The target is the bacterial 3-oxoacyl-[acyl-carrier-protein] reductase FabG: MNSINTAIIASCFSVTAQQLIKKLTATGTHIIAIGRIGDENRAKDLERKYSGKITVLLGDLTDEQQSQTLVAKAADILGHVDAYFHCSGIYTWSYWKDIDVNKVVDLFNVNFMTAFVFGREVFKLMEAQGDGCLMFVSARDTVRNIPAGFGPYMASKIALNALVESLAAEGASSNVRVNAVLPTIVDTAINREVMPDADPTTWVHPSDLADLMIDLSQPNKTYLSGALITVNNKLH

The starting binder is a nanobody: QLQLVESGGGLVQAGGSLRLSCTASGSYLVIGWFRQGPGKEREFVAYISEYRDGKYYADSVKGRFTISRDNAKNTLYLQMNSLKSEDTAVYYCAAKDVSDPDEYVWGKGTRVTVSS

Computed backbone of the complex, before any changes:
Amino acid sequence: MNSINTAIIASCFSVTAQQLIKKLTATGTHIIAIGRIGDENRAKDLERKYSGKITVLLGDLTDEQQSQTLVAKAADILGHVDAYFHCSGIYTWSYWKDIDVNKVVDLFNVNFMTAFVFGREVFKLMEAQGDGCLMFVSARDTVRNIPAGFGPYMASKIALNALVESLAAEGASSNVRVNAVLPTIVDTAINREVMPDADPTTWVHPSDLADLMIDLSQPNKTYLSGALITVNNKLH
Amino acid sequence: QLQLVESGGGLVQAGGSLRLSCTASGSYLVIGWFRQGPGKEREFVAYISEYRDGKYYADSVKGRFTISRDNAKNTLYLQMNSLKSEDTAVYYCAAKDVSDPDEYVWGKGTRVTVSS
Repeated sequence: MNSINTAIIASCFSVTAQQLIKKLTATGTHIIAIGRIGDENRAKDLERKYSGKITVLLGDLTDEQQSQTLVAKAADILGHVDAYFHCSGIYTWSYWKDIDVNKVVDLFNVNFMTAFVFGREVFKLMEAQGDGCLMFVSARDTVRNIPAGFGPYMASKIALNALVESLAAEGASSNVRVNAVLPTIVDTAINREVMPDADPTTWVHPSDLADLMIDLSQPNKTYLSGALITVNNKLH
Repeated sequence: QLQLVESGGGLVQAGGSLRLSCTASGSYLVIGWFRQGPGKEREFVAYISEYRDGKYYADSVKGRFTISRDNAKNTLYLQMNSLKSEDTAVYYCAAKDVSDPDEYVWGKGTRVTVSS
């Protein structure tokens, strides 16, 4: 049973976000979806596909002023915002000695700064409401032993974990919950191409991840905040 | 926006060697080479995955072509040895951007002609 009436979804064209949109609109949720500058054609297509249930706004989520404007506009359209789903993320594999410094900066910008800059504006909105839930996507190995080559990527996601836990602590007095799911590998077309020798039947299905994110974000989950929840499927 | 610039094409005799280069302006999850010969469809040649620097080749070039990259220069290479007339093609660099990986981004191509 879905009690989320309104949601904001960041990085709306990701595979996980598309599953969230499909499931939430099918159960009556009104969505403000956030995409990047340059997504205009995809934005029109998405609004047509879910006519009457979704509005797409475009902006740079690392820009403070744009984030403030986007969140204010989303709140104006939705009224009350029940849930926020932050689906931004990029991945790389490299040894620390080999990685270009600018690639590390990009990892932190996408995986952490978007969550901080945009997520903070949503958090402030929910504080003023006196309720709400923010859901982020981190990575399983942030809470396990990190294998060689995953260091730079996991460092950026550990920064996100710190944001999730500390915002949850700050939001407790306002009934604002903040949680993250920590998947292993999500079964996507690009991940199959990136790892063509791996067995994708062991990976996390995007539909299952979206179901879990929605379940954990229901308004009646008042007792769940600050959680970093690993999602492994069959990949240990 | 990810941009790809190829260089190194030219005329070479059968049995000879040539090295292609491709400089990328940003980050990618996979990067590689495709080629299109006269009157043929574009076909895969080789690619490198970001994951563990995995390298993958079409059967027609295995043992003759070597794909590699220099991460400091963000540059991809294709070393082509033991060239055959059937290797004559326009060679395209292609990559999937980390931030929008649904479709390949393509370079303009560089022509390789193998003469007998």

The site on FabG combines helices and loops. I90, Y91, W93, F150, I190, V194, M195 and P196 offer nonpolar surface, while R36, R42, K103, E193 and D197 are among the charged groups. Each chain is numbered sequentially, without an antibody numbering scheme. All structures and binding outcomes here are computed predictions, untested by experiment. Each round mutates the best design so far, called the incumbent.

## Round 1: E50D

E50D shortens an acidic side chain in the binder's CDR2 that forms a salt bridge with target K103. Predicted binding is improved, and the variant becomes the incumbent. D50 hydrogen-bonds to target T92 and the backbone of W93, suggesting that the shorter reach places the carboxylate better against this loop.

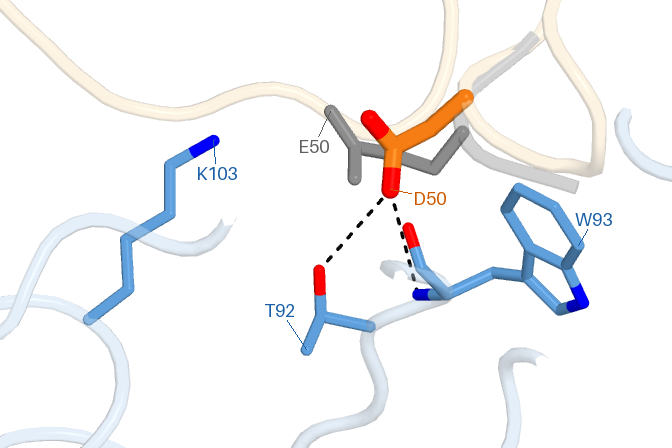
E50D beside target T92, W93 and K103, with the old side chain gray, the new one orange and target residues blue. These views use one predicted model apiece and draw its polar contacts as dashes; the text goes by what most predictions agree on, which may be fewer bonds.

## Round 2: D50I and R52G

D50I replaces that hydrogen-bonding aspartate with a hydrophobic residue, and R52G removes a side chain lying against target W93. Predicted binding is greatly reduced, so neither is kept. The variant cannot be placed reliably on FabG. Lost hydrogen bonds, lost packing or glycine's flexibility could each contribute.

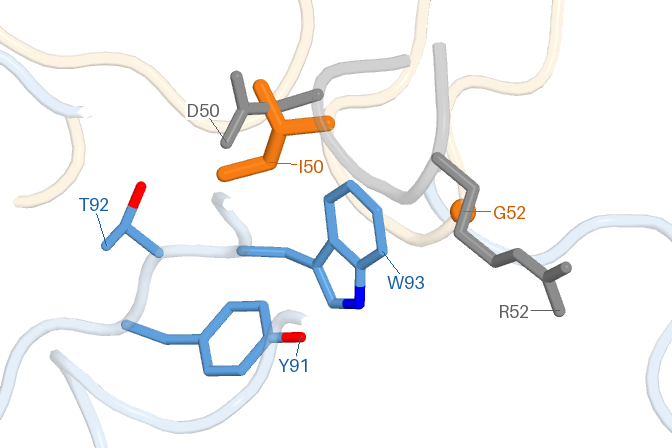
D50I and R52G near target Y91, T92 and W93.

## Round 3: R52L and Y56N

R52L puts leucine in place of the arginine on target W93. Y56N replaces a tyrosine that, in the incumbent, rests on target P196 and hydrogen-bonds to D197. The incumbent stays, as predicted binding is sharply reduced. There is no dependable model of the complex, though both shorter side chains may fail to reach their partners.

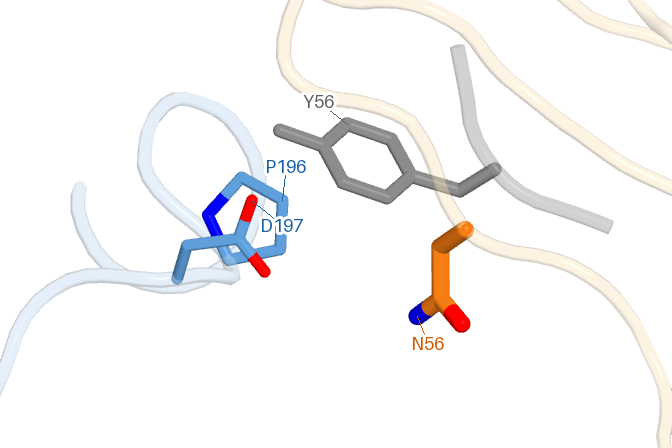
Y56N with target P196 and D197.

## Round 4: Y51V and R52Y

Y51V shrinks a residue nestled among target W93, F150, V194 and M195, while R52Y exchanges the arginine on W93 for an aromatic ring. Predicted binding is much reduced, and both are dropped. The binding geometry is uncertain, but a ring at binder position 52 apparently cannot stand in for the original pair.

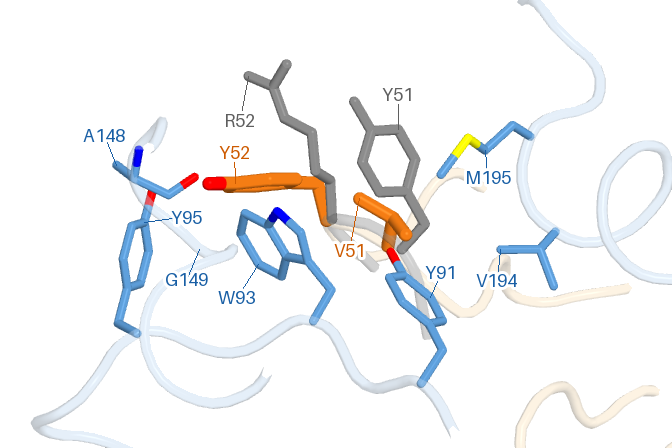
Y51V and R52Y, laid onto the incumbent's pose, near target Y91, W93, V194 and M195.

## Round 5: S99F and D102T

In CDR3, S99F enlarges a serine whose backbone hydrogen-bonds to target R36, and D102T replaces an aspartate paired with target R42. With predicted binding improved, both enter the incumbent.

F99 keeps the backbone bond and lays its ring against target I90, D106 and V110, whereas T102 only grazes R42. The added packing plausibly outweighs the lost salt bridge, although neither mutation is tested alone.

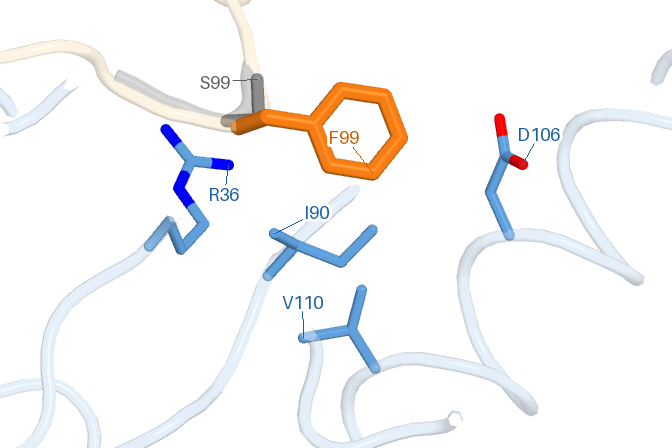
S99F with target R36, I90, D106 and V110.

## Round 6: R52K

R52K swaps the arginine against target W93 for another long, positive residue. Predicted binding is essentially unchanged, and the incumbent retains arginine. K52 also lies on W93. Both side chains can present a run of methylenes and a positive charge to an aromatic ring, which may make them interchangeable here.

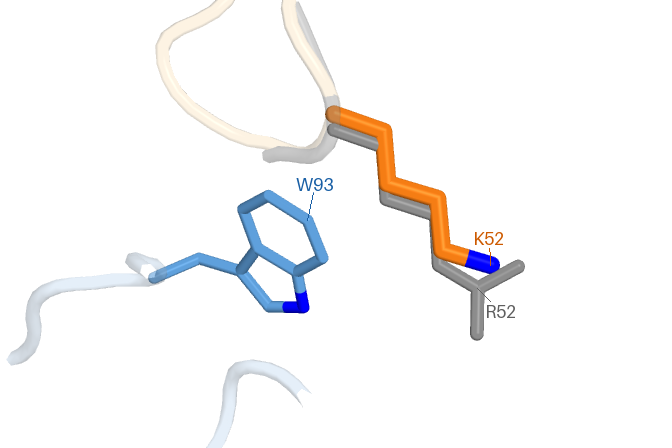
R52K beside target W93.

## Round 7: P101V

P101V replaces a CDR3 proline that touches target I190. This leaves predicted binding reduced, so proline stays. V101 still meets I190; elsewhere, binder L29 gains contact with target V194 and binder K96 loses its packing against E193. These shifts do not clearly explain the result. Proline's restricted backbone may help hold the loop in shape.

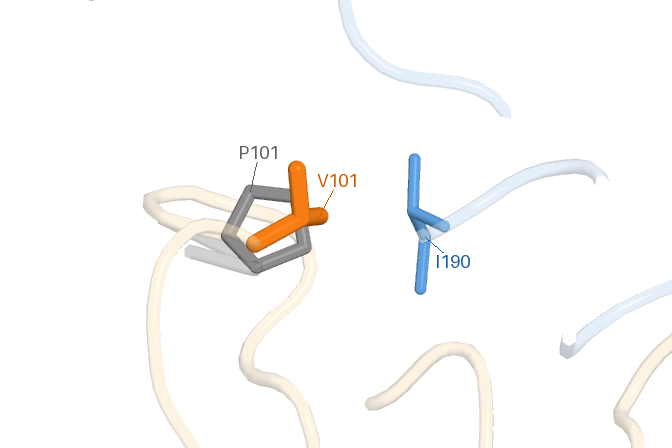
P101V next to target I190.

## Round 8: D50E and Y51P

D50E lengthens an aspartate that, in the current incumbent, pairs with target K103 as well as bonding to T92 and the W93 backbone. Y51P removes the aromatic ring among target W93, F150, V194 and M195. Predicted binding is strongly reduced, and the pair is discarded.

E50 holds T92 and K103 but loses the backbone bond. P51 reaches only W93 and V194, and binder Y56 loses its bond to target D197. Proline probably underfills the tyrosine's space and may strain the loop, while round 1 suggests that glutamate adds its own cost.

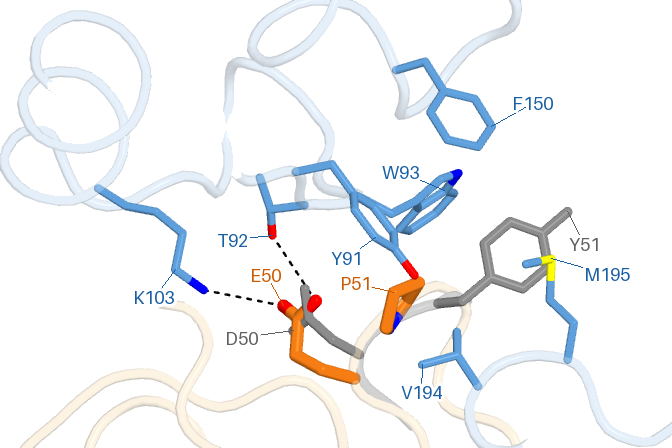
D50E and Y51P among target T92, W93, K103, F150, V194 and M195.

## Round 9: Y47H and Y51R

Y47H alters a tyrosine that leans on target E193 and hydrogen-bonds to its backbone. Y51R puts a charge where the ring meets target W93, F150, V194 and M195. Neither is carried forward, because predicted binding is greatly reduced.

H47 scarcely reaches E193. R51 contacts target Y91, V194 and M195 and bonds to N191, but leaves W93 and F150. Neighboring contacts also rearrange, with binder S49 losing its bond to the target V194 backbone. Arginine seems a poor substitute in this nonpolar cluster, though the loss at binder position 47 could matter as much.

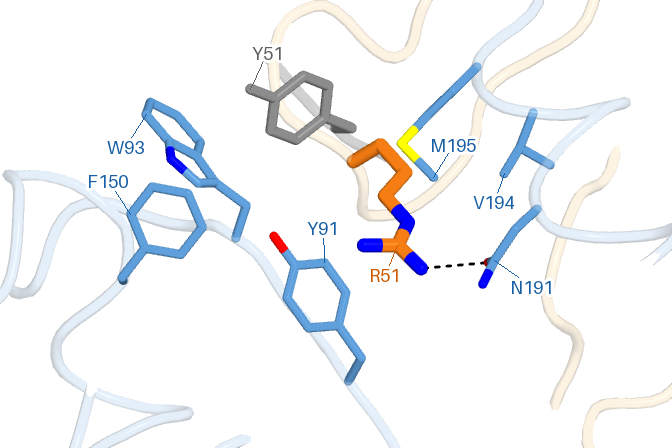
Y51R with target Y91, W93, F150, N191, V194 and M195.

## Round 10: D50T and F99W

D50T removes the carboxylate engaging target T92, W93 and K103, and F99W enlarges the ring on target I90, D106 and V110. Predicted binding is reduced; the incumbent stands.

T50 merely brushes W93. W99 keeps the backbone bond to target R36 but trades packing on I90 for packing on R36, and binder D100 loses a salt bridge to that arginine. Threonine seems to give up polar contacts for little return, and tryptophan may disturb R36. Either could be responsible.

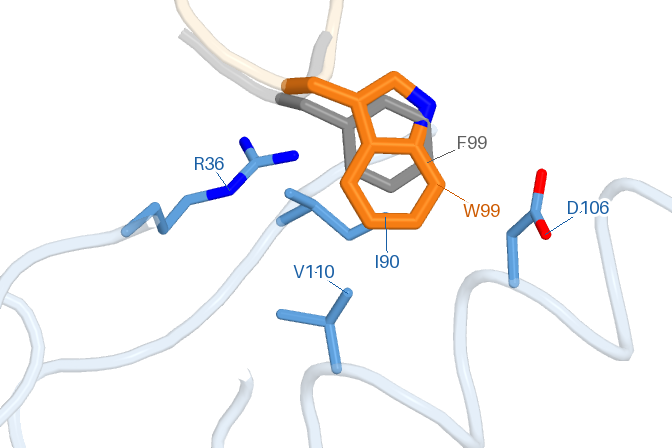
F99W with target R36, I90, D106 and V110.

## Round 11: K96R

K96R changes a CDR3 lysine that lies along target I190 and E193 and forms a salt bridge with the latter. Predicted binding is about the same, so lysine remains. R96 preserves those interactions, although binder L29 loses touch with I190. A long, positive side chain appears sufficient here.

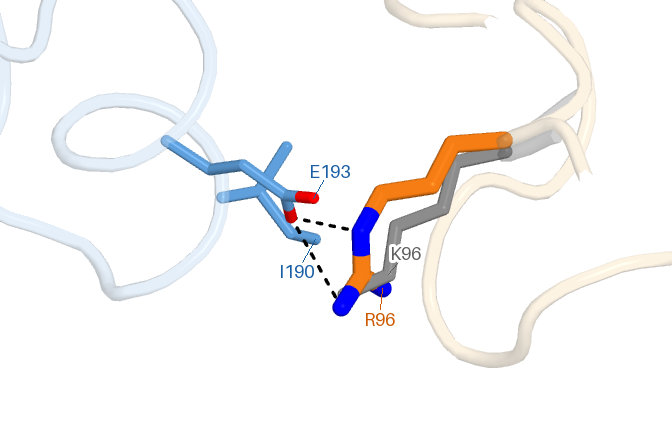
K96R beside target I190 and E193.

## Round 12: L29R

L29R introduces a charge in CDR1, where leucine sits against target Y91 and I190. The result is reduced predicted binding, and leucine is retained.

R29 keeps those partners, adds target V194 and hydrogen-bonds to N191. However, binder Y47 stops packing against target E193, and binder Y56 loses its bond to D197. Those losses, or the cost of partly burying a charge, may outweigh the local gains. A residue can touch more of the target while the interface as a whole suffers.

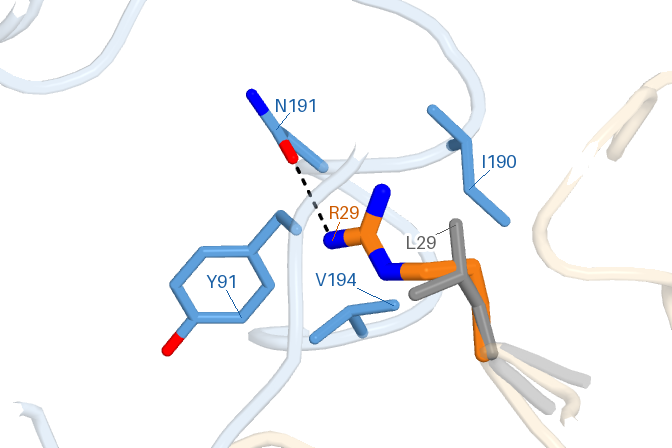
L29R among target Y91, I190, N191 and V194.

## Round 13: D50E and R52G

D50E extends the aspartate bound to target T92, W93 and K103, while R52G strips away the side chain on W93. Predicted binding is severely reduced, and the incumbent holds. No trustworthy arrangement of the complex emerges. The glycine shared with round 2 is a natural suspect, but both variants also alter binder position 50.

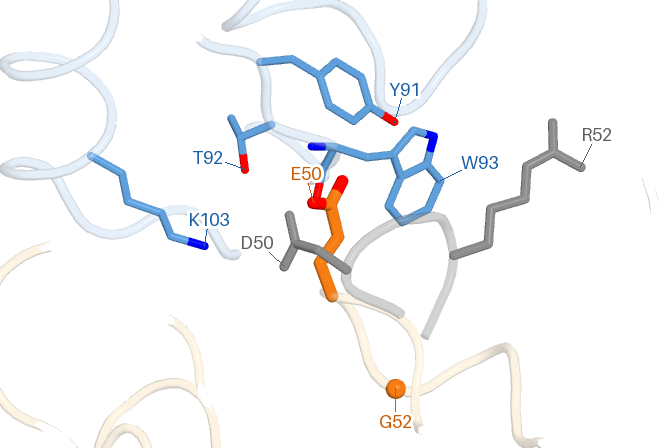
D50E and R52G, laid onto the incumbent's pose, near target Y91, T92, W93 and K103.

## Round 14: D50I and R52K

D50I puts a branched hydrocarbon where aspartate bonds to target T92, W93 and K103, and R52K substitutes lysine for the arginine on W93. Predicted binding is improved, making this variant the incumbent.

I50 fits against T92 and W93, and K52 maintains the W93 contact. Because R52K alone makes no clear difference in round 6, isoleucine probably supplies the gain, at least alongside lysine. Nonpolar packing may serve better than polar bonds that require a carboxylate to shed water. The comparison also points to glycine as the liability in round 2, a reminder that a paired mutation can mask a useful one.

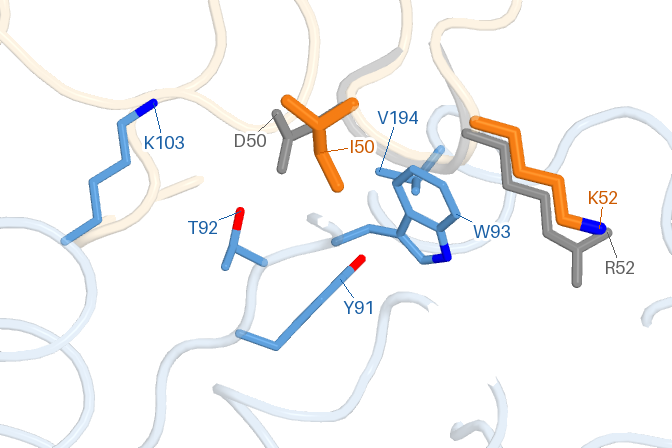
D50I and R52K with target Y91, T92, W93, K103 and V194.

## Round 15: L29F and S49I

L29F enlarges the leucine on target Y91 and I190. S49I replaces a serine that touches target V194 and hydrogen-bonds to its backbone. Predicted binding is reduced by a wide margin, and neither is adopted. The modelled placement is too uncertain to read contacts from. Isoleucine lacks serine's hydroxyl, and either larger residue might crowd the interface.

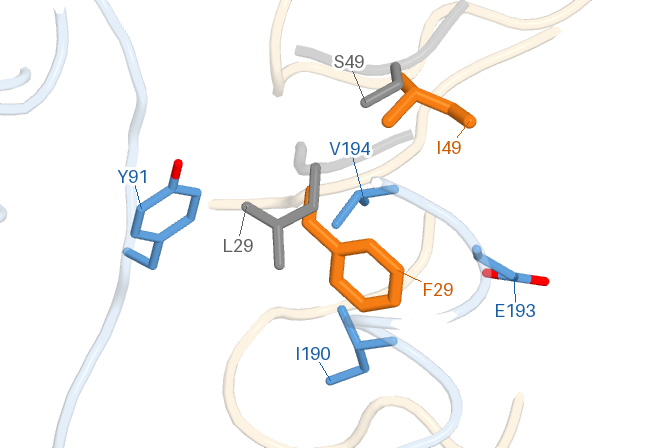
L29F and S49I near target Y91, I190, E193 and V194.

## The resulting design

The best design overall comes from round 14. It differs from the start by E50I, R52K, S99F and D102T, and its predicted binding is greatly improved, with a confidently modelled interface.

Its sequence is: QLQLVESGGGLVQAGGSLRLSCTASGSYLVIGWFRQGPGKEREFVAYISIYKDGKYYADSVKGRFTISRDNAKNTLYLQMNSLKSEDTAVYYCAAKDVFDPTEYVWGKGTRVTVSS

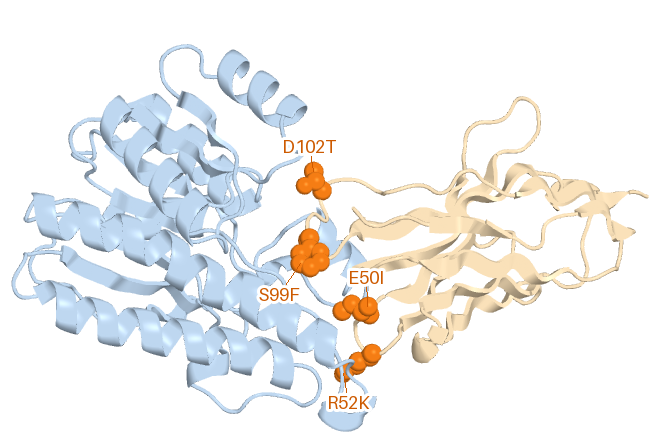
The final complex, with FabG pale blue, the nanobody pale orange and side chains that differ from the start as orange spheres.

## What FabG wants from a binder

The predictions favor a CDR2 that gathers around target W93: isoleucine at binder position 50, tyrosine at 51 reaching target F150, V194 and M195, and lysine or arginine at 52. In CDR3, they favor phenylalanine at 99 against target I90, D106 and V110, tested together with threonine at 102, along with proline at 101 and either lysine or arginine at 96 facing target E193.

Binder L29 adds nonpolar contact with target Y91 and I190. Hydrogen bonds from binder Y47, S49, Y56 and Y104 secure the target stretch from E193 to D197, and binder D100 pairs with target R36 and R42, though none of these five binder residues is probed alone.

On the binder, the predictions argue against arginine at 29 and valine at 101. They also disfavor every variant that replaces Y51, puts an uncharged residue at 52, or removes a hydroxyl at 47, 49 or 56, with the caution that this evidence comes from paired mutations.